The target, a helix-turn-helix protein from Sphingobacteriaceae: MAKKEKKEPIYRIGAILAEQGVKKEVFAGLVGVNSGTVSEWINHKGYPEASRLPKIAEVLNVNRQLLLIETKPKEGKSPAQIKTEEKETR
The starting design, an antibody Fv, VH followed by VL: VH: QVQLVQSGSELKKPGASVRISCKASGYTFSRFLTNWVRQAPGQGLEWMGWIASFISETTYAQAFTGRFVFSLDTSVNTAYLQINSLEAGDTAVYYCARDENFGSTYFAYWGQGTLVTVSS VL: QSALTQPPSASGSPGQSVTISCTGTSSDIGGYDFVSWYQQHPGSAPKLIIYEVSKRASGVPDRFSGSKSGNTASLTVSGLQAEDEADYYCSSYVDGAKFVFGGGTKLTVL

The predicted pose of the binder on its target:
């Protein structure tokens, strides 16, 4: 139906596969999806369902947070630090 | 050097069970798919399936669902193939084989094979 | 489960070239570049000679080469030597992290 538009890069699954030398076809089989679905994840044209993230992390042998592309906050405080400070002033 | 060393030949009667071992050496434990391959006398190679040490999964080729059971003991880097309710048609050499690196699509390392003979 | 089709036998004289075919479908050989070839001498385990269609395994002489076109992969052994007399098997990836072998080809060196 709809063409596959490029989405905001969120997951670094493709980078991890390349770092480990794992063929996407084998990874797809171990996760239980077709290789076209993994191609969409790698090319940022689709996201894995959140319920798959534990299996993906297990297959890649990484902590789940390592599946995410690292970003830096624009401000000096993290959102968690801001929320903690807000609760303390209440 | 990576080596896969299998247990010795077995002579069994129909209805018995057998367990073949495949011990890896030259590696520390790591992520691999241990594949099992059957070769009946005078016949070709048949892929039976694999077991992975790092996830709780096995995959069996359709012809090998049922009486064939893969297992692992990671503490001694050993994979096992158990064949239950042996039949004469189970007479074959059974190989363990492993990819070179996790996620490869070929079998770089092979055990020496274990002959199982099923006869009355 | 699909099997790959190989000729049951092939032959050539020393110094000649022989090509062994391996025919599958669009679901295996035609769909992926994950064909491998194995040599097996009598009484021995198979030995990897070609992987990913055309790459030689370590220590394999360059007279062994692989290729594919459509659903058919080919192994070519040039400069035939007596030690090349063996059984040869192709293998392919199939969806779901599964694999399939060809039926094997007995190569005779005349």
């Amino acid at each position: 139906m709809a063409k596959k538009e490029k989405k905001e890069p969120i997951y670094r699954i493709g980078a991890i596969l390349a770092e480990q030398g794992v063929k996407k076809e084998v990874f797809a089989g171990l996760v239980g999806v077709n290789s076209g679905t993994v191609s969409e994840w790698i090319n940022h044209k689709g996201y894995p369902e959140a319920s798959r993230l534990p299996k993906i992390a297990e297959v890649l042998n990484v902590n789940r947070q390592l599946l995410l592309i690292e970003t830096k906050p624009k401000e000096g405080k993290s959102p968690a630090q801001i929320k903690t400070e807000e609760k303390e002033t209440r | 050097q990576v080596q896969l060393v299998q247990s010795g030949s077995e002579l069994k009667k129909p209805g018995a069970s057998v367990r073949i071992s495949c011990k890896a050496s030259g590696y520390t434990f790591s992520r691999f798919l241990t594949n099992w391959v059957r070769q009946a006398p005078g016949q070709g190679l048949e892929w039976m399936g694999w077991i992975a040490s790092f996830i709780s999964e096995t995959t069996y080729a359709q012809a090998f669902t049922g009486r064939f059971v893969f297992s692992l003991d990671t503490s001694v880097n050993t994979a096992y193939l158990q064949i239950n309710s042996l039949e004469a048609g189970d007479t074959a050499v059974y190989y363990c084989a492993r990819d070179e690196n996790f996620g490869s699509t070929y079998f770089a390392y092979w055990g020496q094979g274990t002959l199982v003979t099923v006869s009355s | 489960q699909s099997a790959l089709t190989q000729p049951p036998s092939a032959s050539g004289s020393p110094g000649q070239s022989v090509t062994i075919s391996c025919t599958g479908t669009s679901s295996d050989i035609g769909g992926y570049d994950f064909v491998s070839w194995y040599q097996q001498h009598p009484g021995s385990a198979p030995k990897l000679i070609i992987y990913e269609v055309s790459k030689r395994a370590s220590g394999v002489p360059d007279r062994f080469s692989g290729s594919k076109s459509g659903n058919t992969a080919s192994l070519t052994v040039s400069g035939l030597q007596a030690e090349d007399e063996a059984d040869y098997y192709c293998s392919s990836y199939v969806d779901g992290a599964k694999f399939v072998f060809g039926g094997g080809t007995k190569l005779t060196v005349l």

Let's look first at the site. The helix-turn-helix is a fold best known for binding DNA, and the sequence here may be one domain of a larger protein. The antibody sits on helix residues Gln20, Glu25, Val26, Gly29, Leu30, Ser35, Lys55, Glu58, Val59 and Leu60, and on loop residues Gly21, Val22, Lys23, Val33, Asn34 and Asn61. So the surface mixes greasy patches with charged and polar ones. Antibody residues are numbered straight along each chain.

How does the starting design meet it? In VH, Trp50 and Phe102 lie against Leu30, Phe54 covers Val59, Glu57 forms a salt bridge with Lys55, and Arg31 reaches Gln20, Val59 and Asn61. In VL, Tyr32, Phe34 and Tyr93 gather around Glu25, while Glu52 forms a salt bridge with Lys23. Keep in mind that every structure and every binding effect here is computed from models; none has been tested at the bench.

We change the protein step by step, always comparing with the best design so far, the baseline. What is the binding consequence of L33M, in CDR-H1 of VH? Reduced binding, the model predicts, so the baseline stays. Leu33 only grazes the target's Leu30, and Met33 has no dependable placement. Both side chains are greasy, so the contacts don't really explain the loss; Met's greater flexibility may contribute.

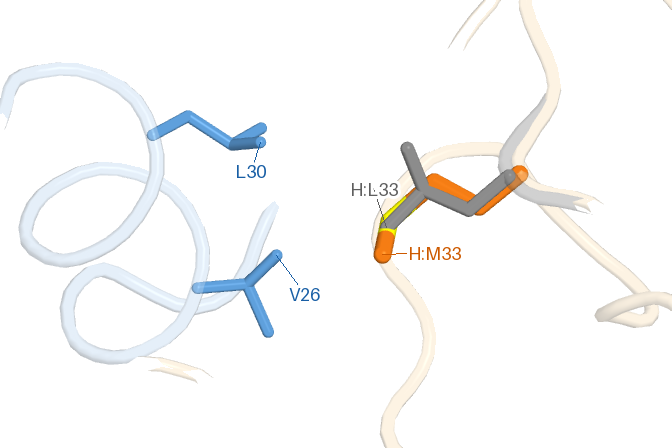
VH L33M near target Val26 and Leu30, with the old side chain gray, the new one orange and the target blue, the mutant laid onto the earlier pose. Throughout, dashed lines are the polar contacts of just the one model drawn; the description keeps to bonds found in a majority of the models.

Now CDR-H3 of VH. Assuming the T105I mutant were built, would it beat the baseline? Probably not; the prediction has them about even, and the baseline is kept. Thr105 rests on Lys23, and Ile105 keeps that contact while adding Val26. The extra greasy contact seems to bring no net gain.

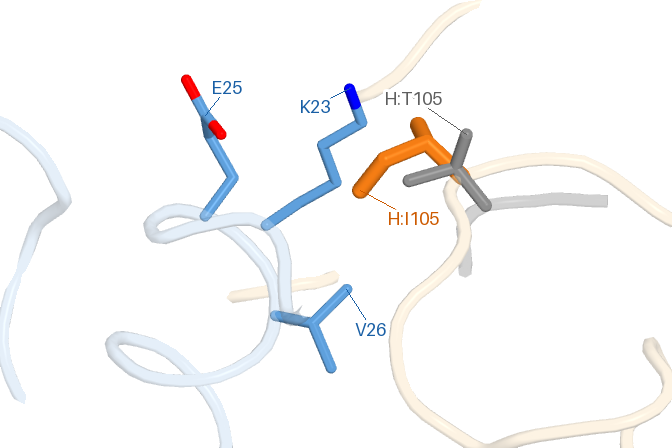
VH T105I beside target Lys23, Glu25 and Val26.

How would Y93P, in CDR-L3 of VL, change the interaction? It would weaken it greatly, by prediction, and it is not carried forward. Tyr93 lies against Glu25 and Val26, and its side chain hydrogen-bonds to the backbone of Glu25. Pro93 can't be placed reliably. It has neither an aromatic ring nor a hydroxyl, which probably accounts for much of the damage.

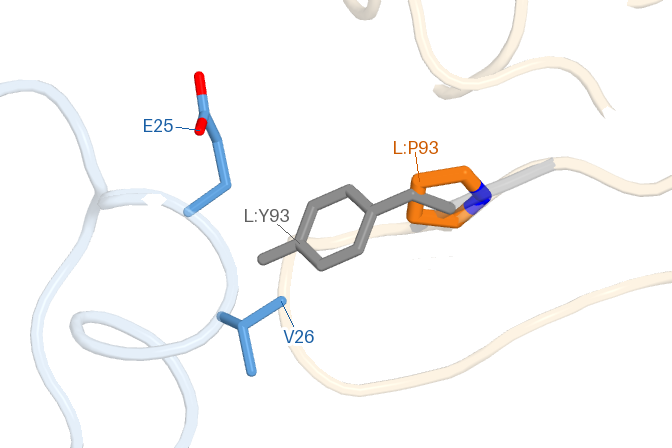
VL Y93P near target Glu25 and Val26, the mutant laid onto the earlier pose.

Turn to CDR-H2 of VH: does F54M help or hurt? Hurts, and badly, according to the model; the baseline is unchanged. Phe54 covers the target's Val59, while Met54 finds no trustworthy position. Met is greasy too, so we can infer that the flat aromatic ring matters here, not just an oily character.

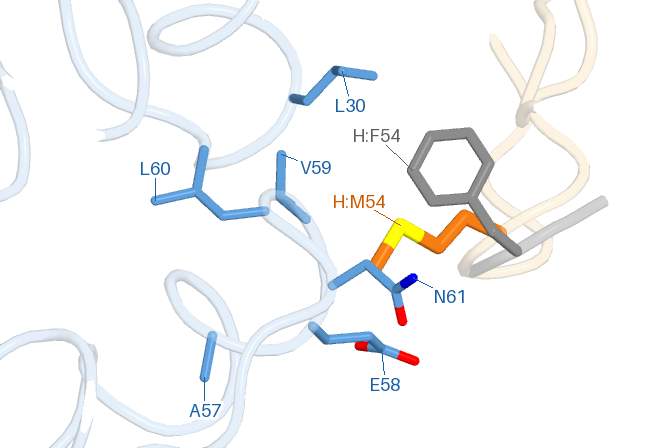
VH F54M near target Leu30, Ala57, Glu58, Val59, Leu60 and Asn61, the mutant laid onto the earlier pose.

What does N101R, in CDR-H3 of VH, do to binding? Enhanced binding is the prediction, and Arg101 joins the baseline. Asn101 has no steady contact with the target; Arg101 just reaches Gln20 and Gly21. Elsewhere, VH Ser56 gains hydrogen bonds to Glu58 through both its backbone and its side chain, while Ile55 lets go of Glu58. The longer, polar side chain plausibly helps by reaching Gln20, though that contact is slight.

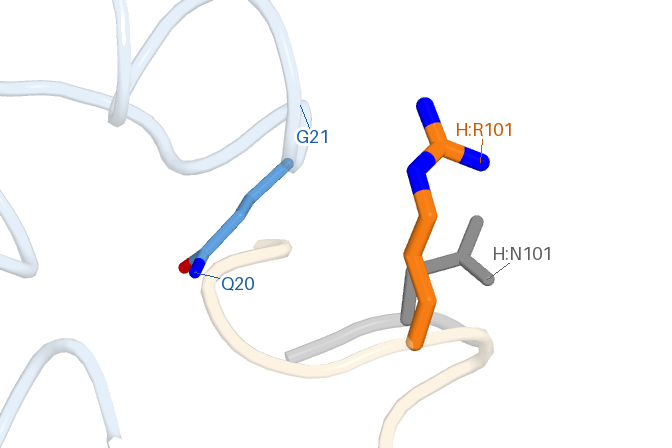
VH N101R near target Gln20 and Gly21.

Suppose we build G96I, in CDR-L3 of VL. Would it beat the new baseline? Probably not; it is predicted to fall far short, so Gly96 stays. Gly96 only brushes the target's Gly29, and Ile96 has no reliable placement. The likely trouble is bulk, put where there was no side chain at all.

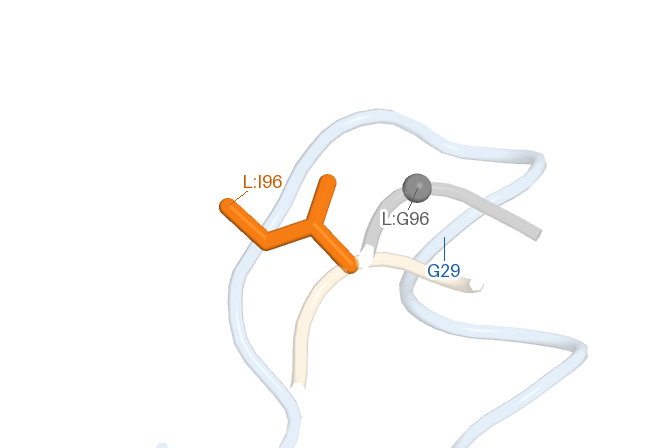
VL G96I beside target Gly29.

How would R101N/A97L change the interaction, with one mutation in CDR-H3 of VH and the other in CDR-L3 of VL? It likely wouldn't, on the computed estimate, and neither mutation is adopted. Asn101 gives up the slight contacts with Gln20 and Gly21. Leu97 keeps Ala97's contacts with Gly29 and Leu30 and adds Val26. Ser56 loses its hydrogen bonds to Glu58, Ile55 settles on Glu58 again, and Tyr93 leaves Val26. Leu97 may be offsetting the loss of Arg101, but the pair can't prove it.

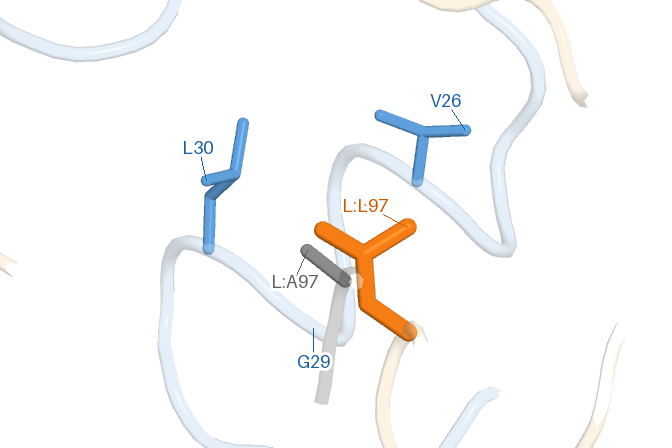
VL A97L near target Val26, Gly29 and Leu30.

Does D95E, in CDR-L3 of VL, help or hurt? Neither, the model expects, and Asp95 remains. Asp95 has no steady partner on the target, and Glu95 makes only passing contact with Asn34. The charge is the same and the side chain a little longer, but here the extra reach seems to secure nothing firm.

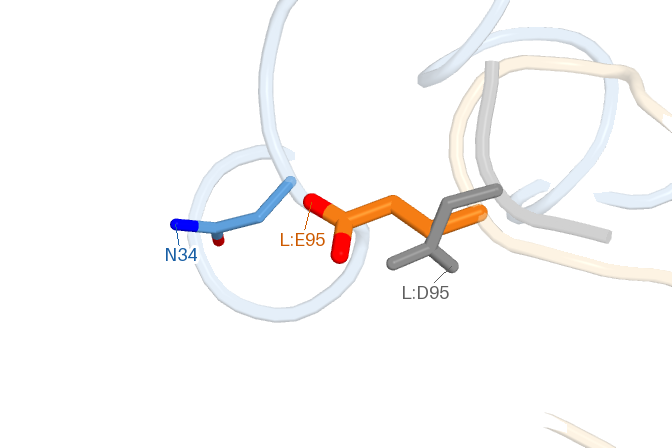
VL D95E near target Asn34.

What follows from F54L/R101I, both in VH, in CDR-H2 and CDR-H3? Greatly reduced binding, by prediction; the baseline holds. Phe54 lies on Val59 and Asn61, and Arg101 lightly touches Gln20 and Gly21. Neither Leu54 nor Ile101 has a position we can trust. Losing the aromatic ring probably hurts, as F54M suggested, but we can't divide the blame between the two mutations.

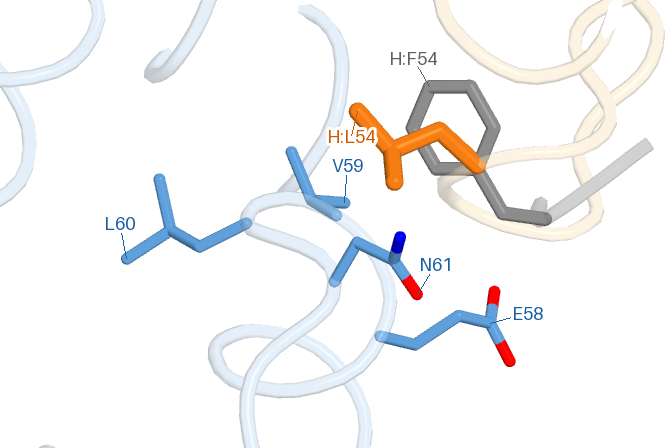
VH F54L near target Glu58, Val59, Leu60 and Asn61, the mutant laid onto the earlier pose.

If R31S/T105P were made, in CDR-H1 and CDR-H3 of VH, would it overtake the baseline? Probably not; it is expected to fall far behind, and both residues stay as they were. Arg31 rests on Asn61, and Thr105 lightly touches Lys23 and Val26. Ser31 and Pro105 both lack dependable placements. Ser is much shorter than Arg and carries no charge, a plausible part of the loss, but the two changes came together.

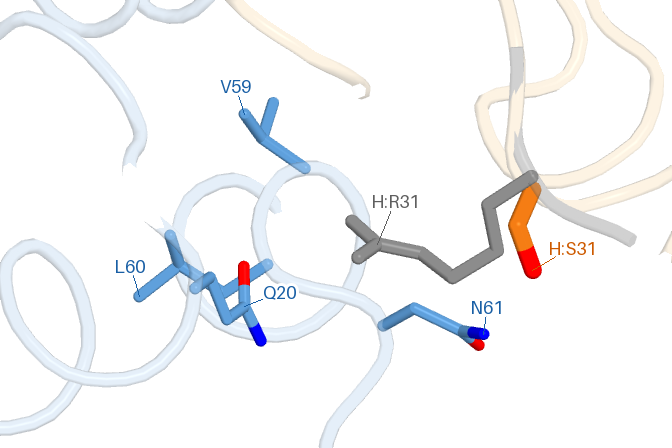
VH R31S near target Gln20, Val59, Leu60 and Asn61.

How would A97R, in CDR-L3 of VL, alter the interaction? It would weaken it severely, the model predicts, so Ala97 stays. Ala97 sits against Gly29 and Leu30; Arg97 touches Val26 and Gly29 but not Leu30. Ser56 loses its hydrogen bonds to Glu58, and the backbone pairing between VH Gly103 and Lys23 goes too. A large charged side chain probably suits this greasy patch poorly.

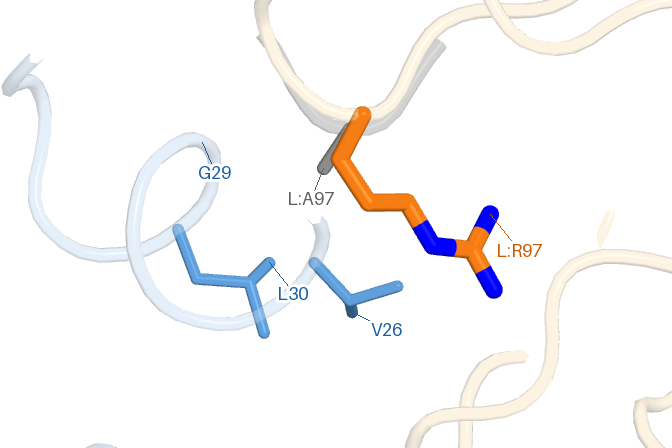
VL A97R near target Val26, Gly29 and Leu30.

Back to VL position 93: does Y93F help or hurt? Helps, by prediction, and Phe93 enters the baseline. The hydrogen bond from Tyr93 to the backbone of Glu25 disappears, but the ring still lies against Glu25 and Val26. Ile55 regains Glu58, while Ser56 loses its hydrogen bonds there and Ala97 leaves Leu30. The inference is that the ring matters more than the hydroxyl.

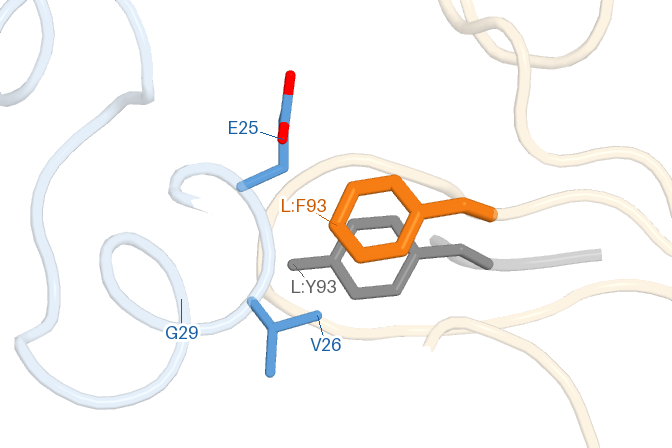
VL Y93F near target Glu25, Val26 and Gly29.

What is the consequence of S30T, in CDR-H1 of VH? Essentially unaltered binding, on the computed estimate, so Ser30 is kept. Neither Ser30 nor Thr30 steadily touches the target. Ile55 picks up Val59 in the new model, without any clear benefit.

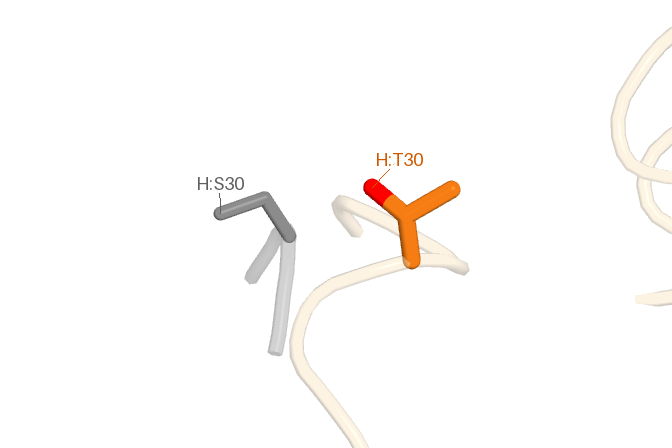
VH S30T, the old binder laid onto the new pose, with no target residue close enough to be drawn.

Would F93V, in CDR-L3 of VL, outdo the baseline? Most likely not; the prediction puts it far behind, and Phe93 stays. Phe93 lies on Glu25 and Val26, whereas Val93 can't be placed with confidence. Val is greasy but small and has no ring, which fits the idea that an aromatic side chain is needed here.

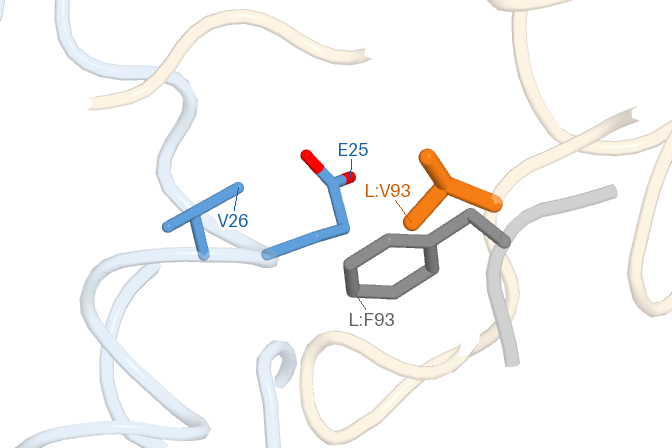
VL F93V near target Glu25 and Val26.

How would T105L, in CDR-H3 of VH, change the interaction? It would weaken it greatly, the model says, and Thr105 is retained. Leu105 keeps Lys23 and adds Val26. Phe102 also gains Val26, and VL Asp95 gains Asn34 and a side-chain hydrogen bond to the backbone of Ser35. Against that, Phe93 loses Val26. These contacts don't explain so large a drop, especially as T105I came out even on the starting design.

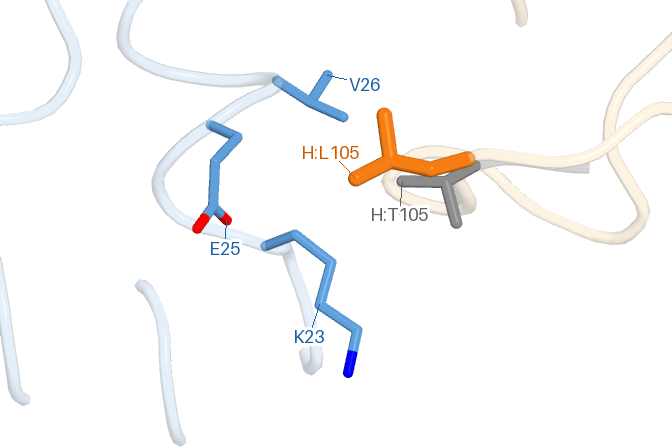
VH T105L near target Lys23, Glu25 and Val26.

Does S104D/T105E, again in CDR-H3 of VH, help or hurt? Hurts, by a wide margin in the prediction; the baseline is untouched. Ser104 just meets Val26, and Thr105 rests on Lys23. A negative charge near Lys23 sounds attractive, yet neither Asp104 nor Glu105 has a reliable placement. Charge beside greasy Val26 may be costly, but the pair doesn't tell us which mutation does the harm.

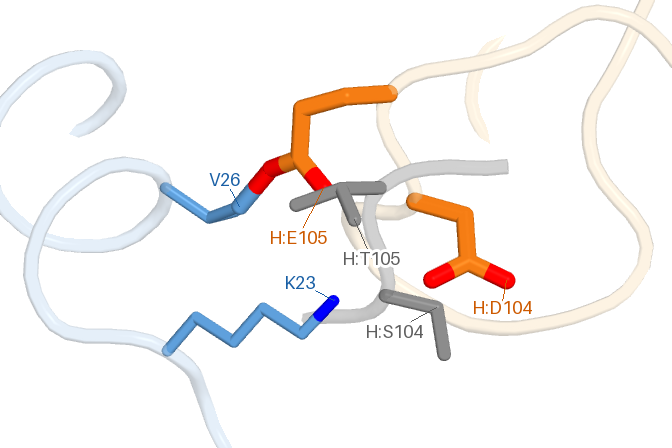
VH S104D/T105E near target Lys23 and Val26.

What does D95E/F99Y, both in CDR-L3 of VL, do to binding? Enhanced binding is predicted, and both mutations join the baseline. Asp95 only skims Asn34 and Ser35. Glu95 rests on both, and its side chain hydrogen-bonds to the backbone and side chain of Ser35. Tyr99 comes just within reach of Val26, where Phe99 had no steady contact. In VH, Leu33 now meets Leu30 and Ile55 meets Val59, while Arg31 loses its bond to Gln20. The longer Glu95 probably helps by engaging Ser35, but D95E alone came out even on an earlier baseline, so the credit stays shared.

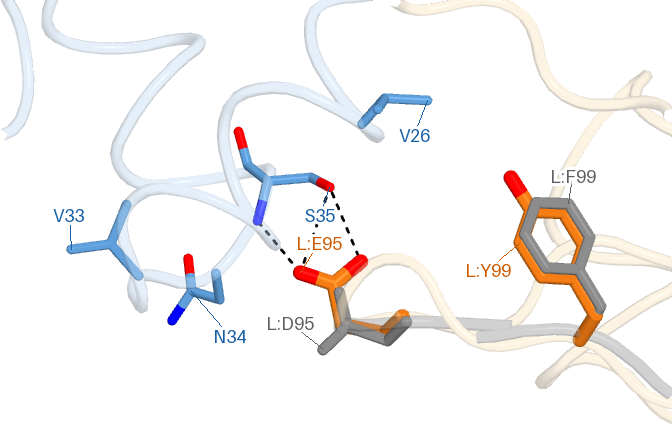
VL D95E/F99Y near target Val26, Val33, Asn34 and Ser35.

That last baseline is the best design overall, predicted to bind far better than the start. It carries N101R in VH and Y93F/D95E/F99Y in VL.

The final design, VH followed by VL: VH: QVQLVQSGSELKKPGASVRISCKASGYTFSRFLTNWVRQAPGQGLEWMGWIASFISETTYAQAFTGRFVFSLDTSVNTAYLQINSLEAGDTAVYYCARDERFGSTYFAYWGQGTLVTVSS VL: QSALTQPPSASGSPGQSVTISCTGTSSDIGGYDFVSWYQQHPGSAPKLIIYEVSKRASGVPDRFSGSKSGNTASLTVSGLQAEDEADYYCSSFVEGAKYVFGGGTKLTVL

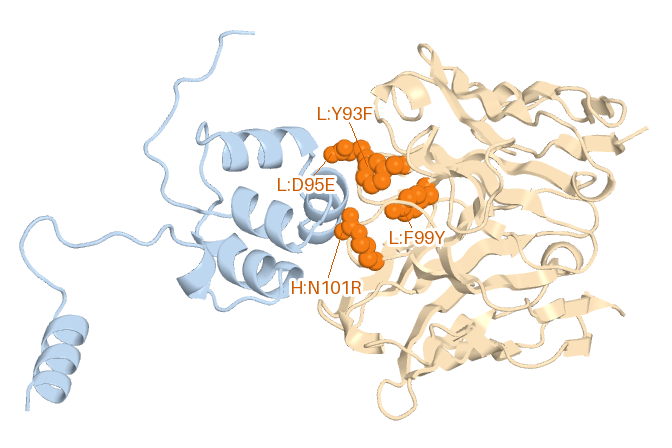
The whole final complex, target pale blue and binder pale orange, with the side chains that differ from the start as orange spheres.

So what does this target want from a binder? The predictions favor aromatic rings at two places: VH 54 over Val59, where Met fails and Leu fails alongside another change, and VL 93 over Glu25 and Val26, where Phe beats Tyr while Pro and Val fail. VH Trp50 and Phe102 cover Leu30 throughout, though neither is varied here.

Charge belongs where a partner waits. VH Glu57 meets Lys55 and VL Glu52 meets Lys23, both untested by mutation. At VH 101, Arg is favored over Asn. VH Arg31 looks worth keeping, although Ser was tried there only with a second change. At VL 95, Glu is favored in the final setting, with Tyr99 beside it.

And what should we avoid? Bulk at VL 96, where Gly is favored over Ile, and a large charge at VL 97, where small Ala serves well and Leu seems tolerable. At VH 105, keep Thr: Ile merely matches it, Leu falls far behind, and Pro and Glu fail in company. At VH 33, Leu is favored over Met. The general lesson is to match each side chain to its neighbors, and not to assume that one more contact means predicted tighter binding.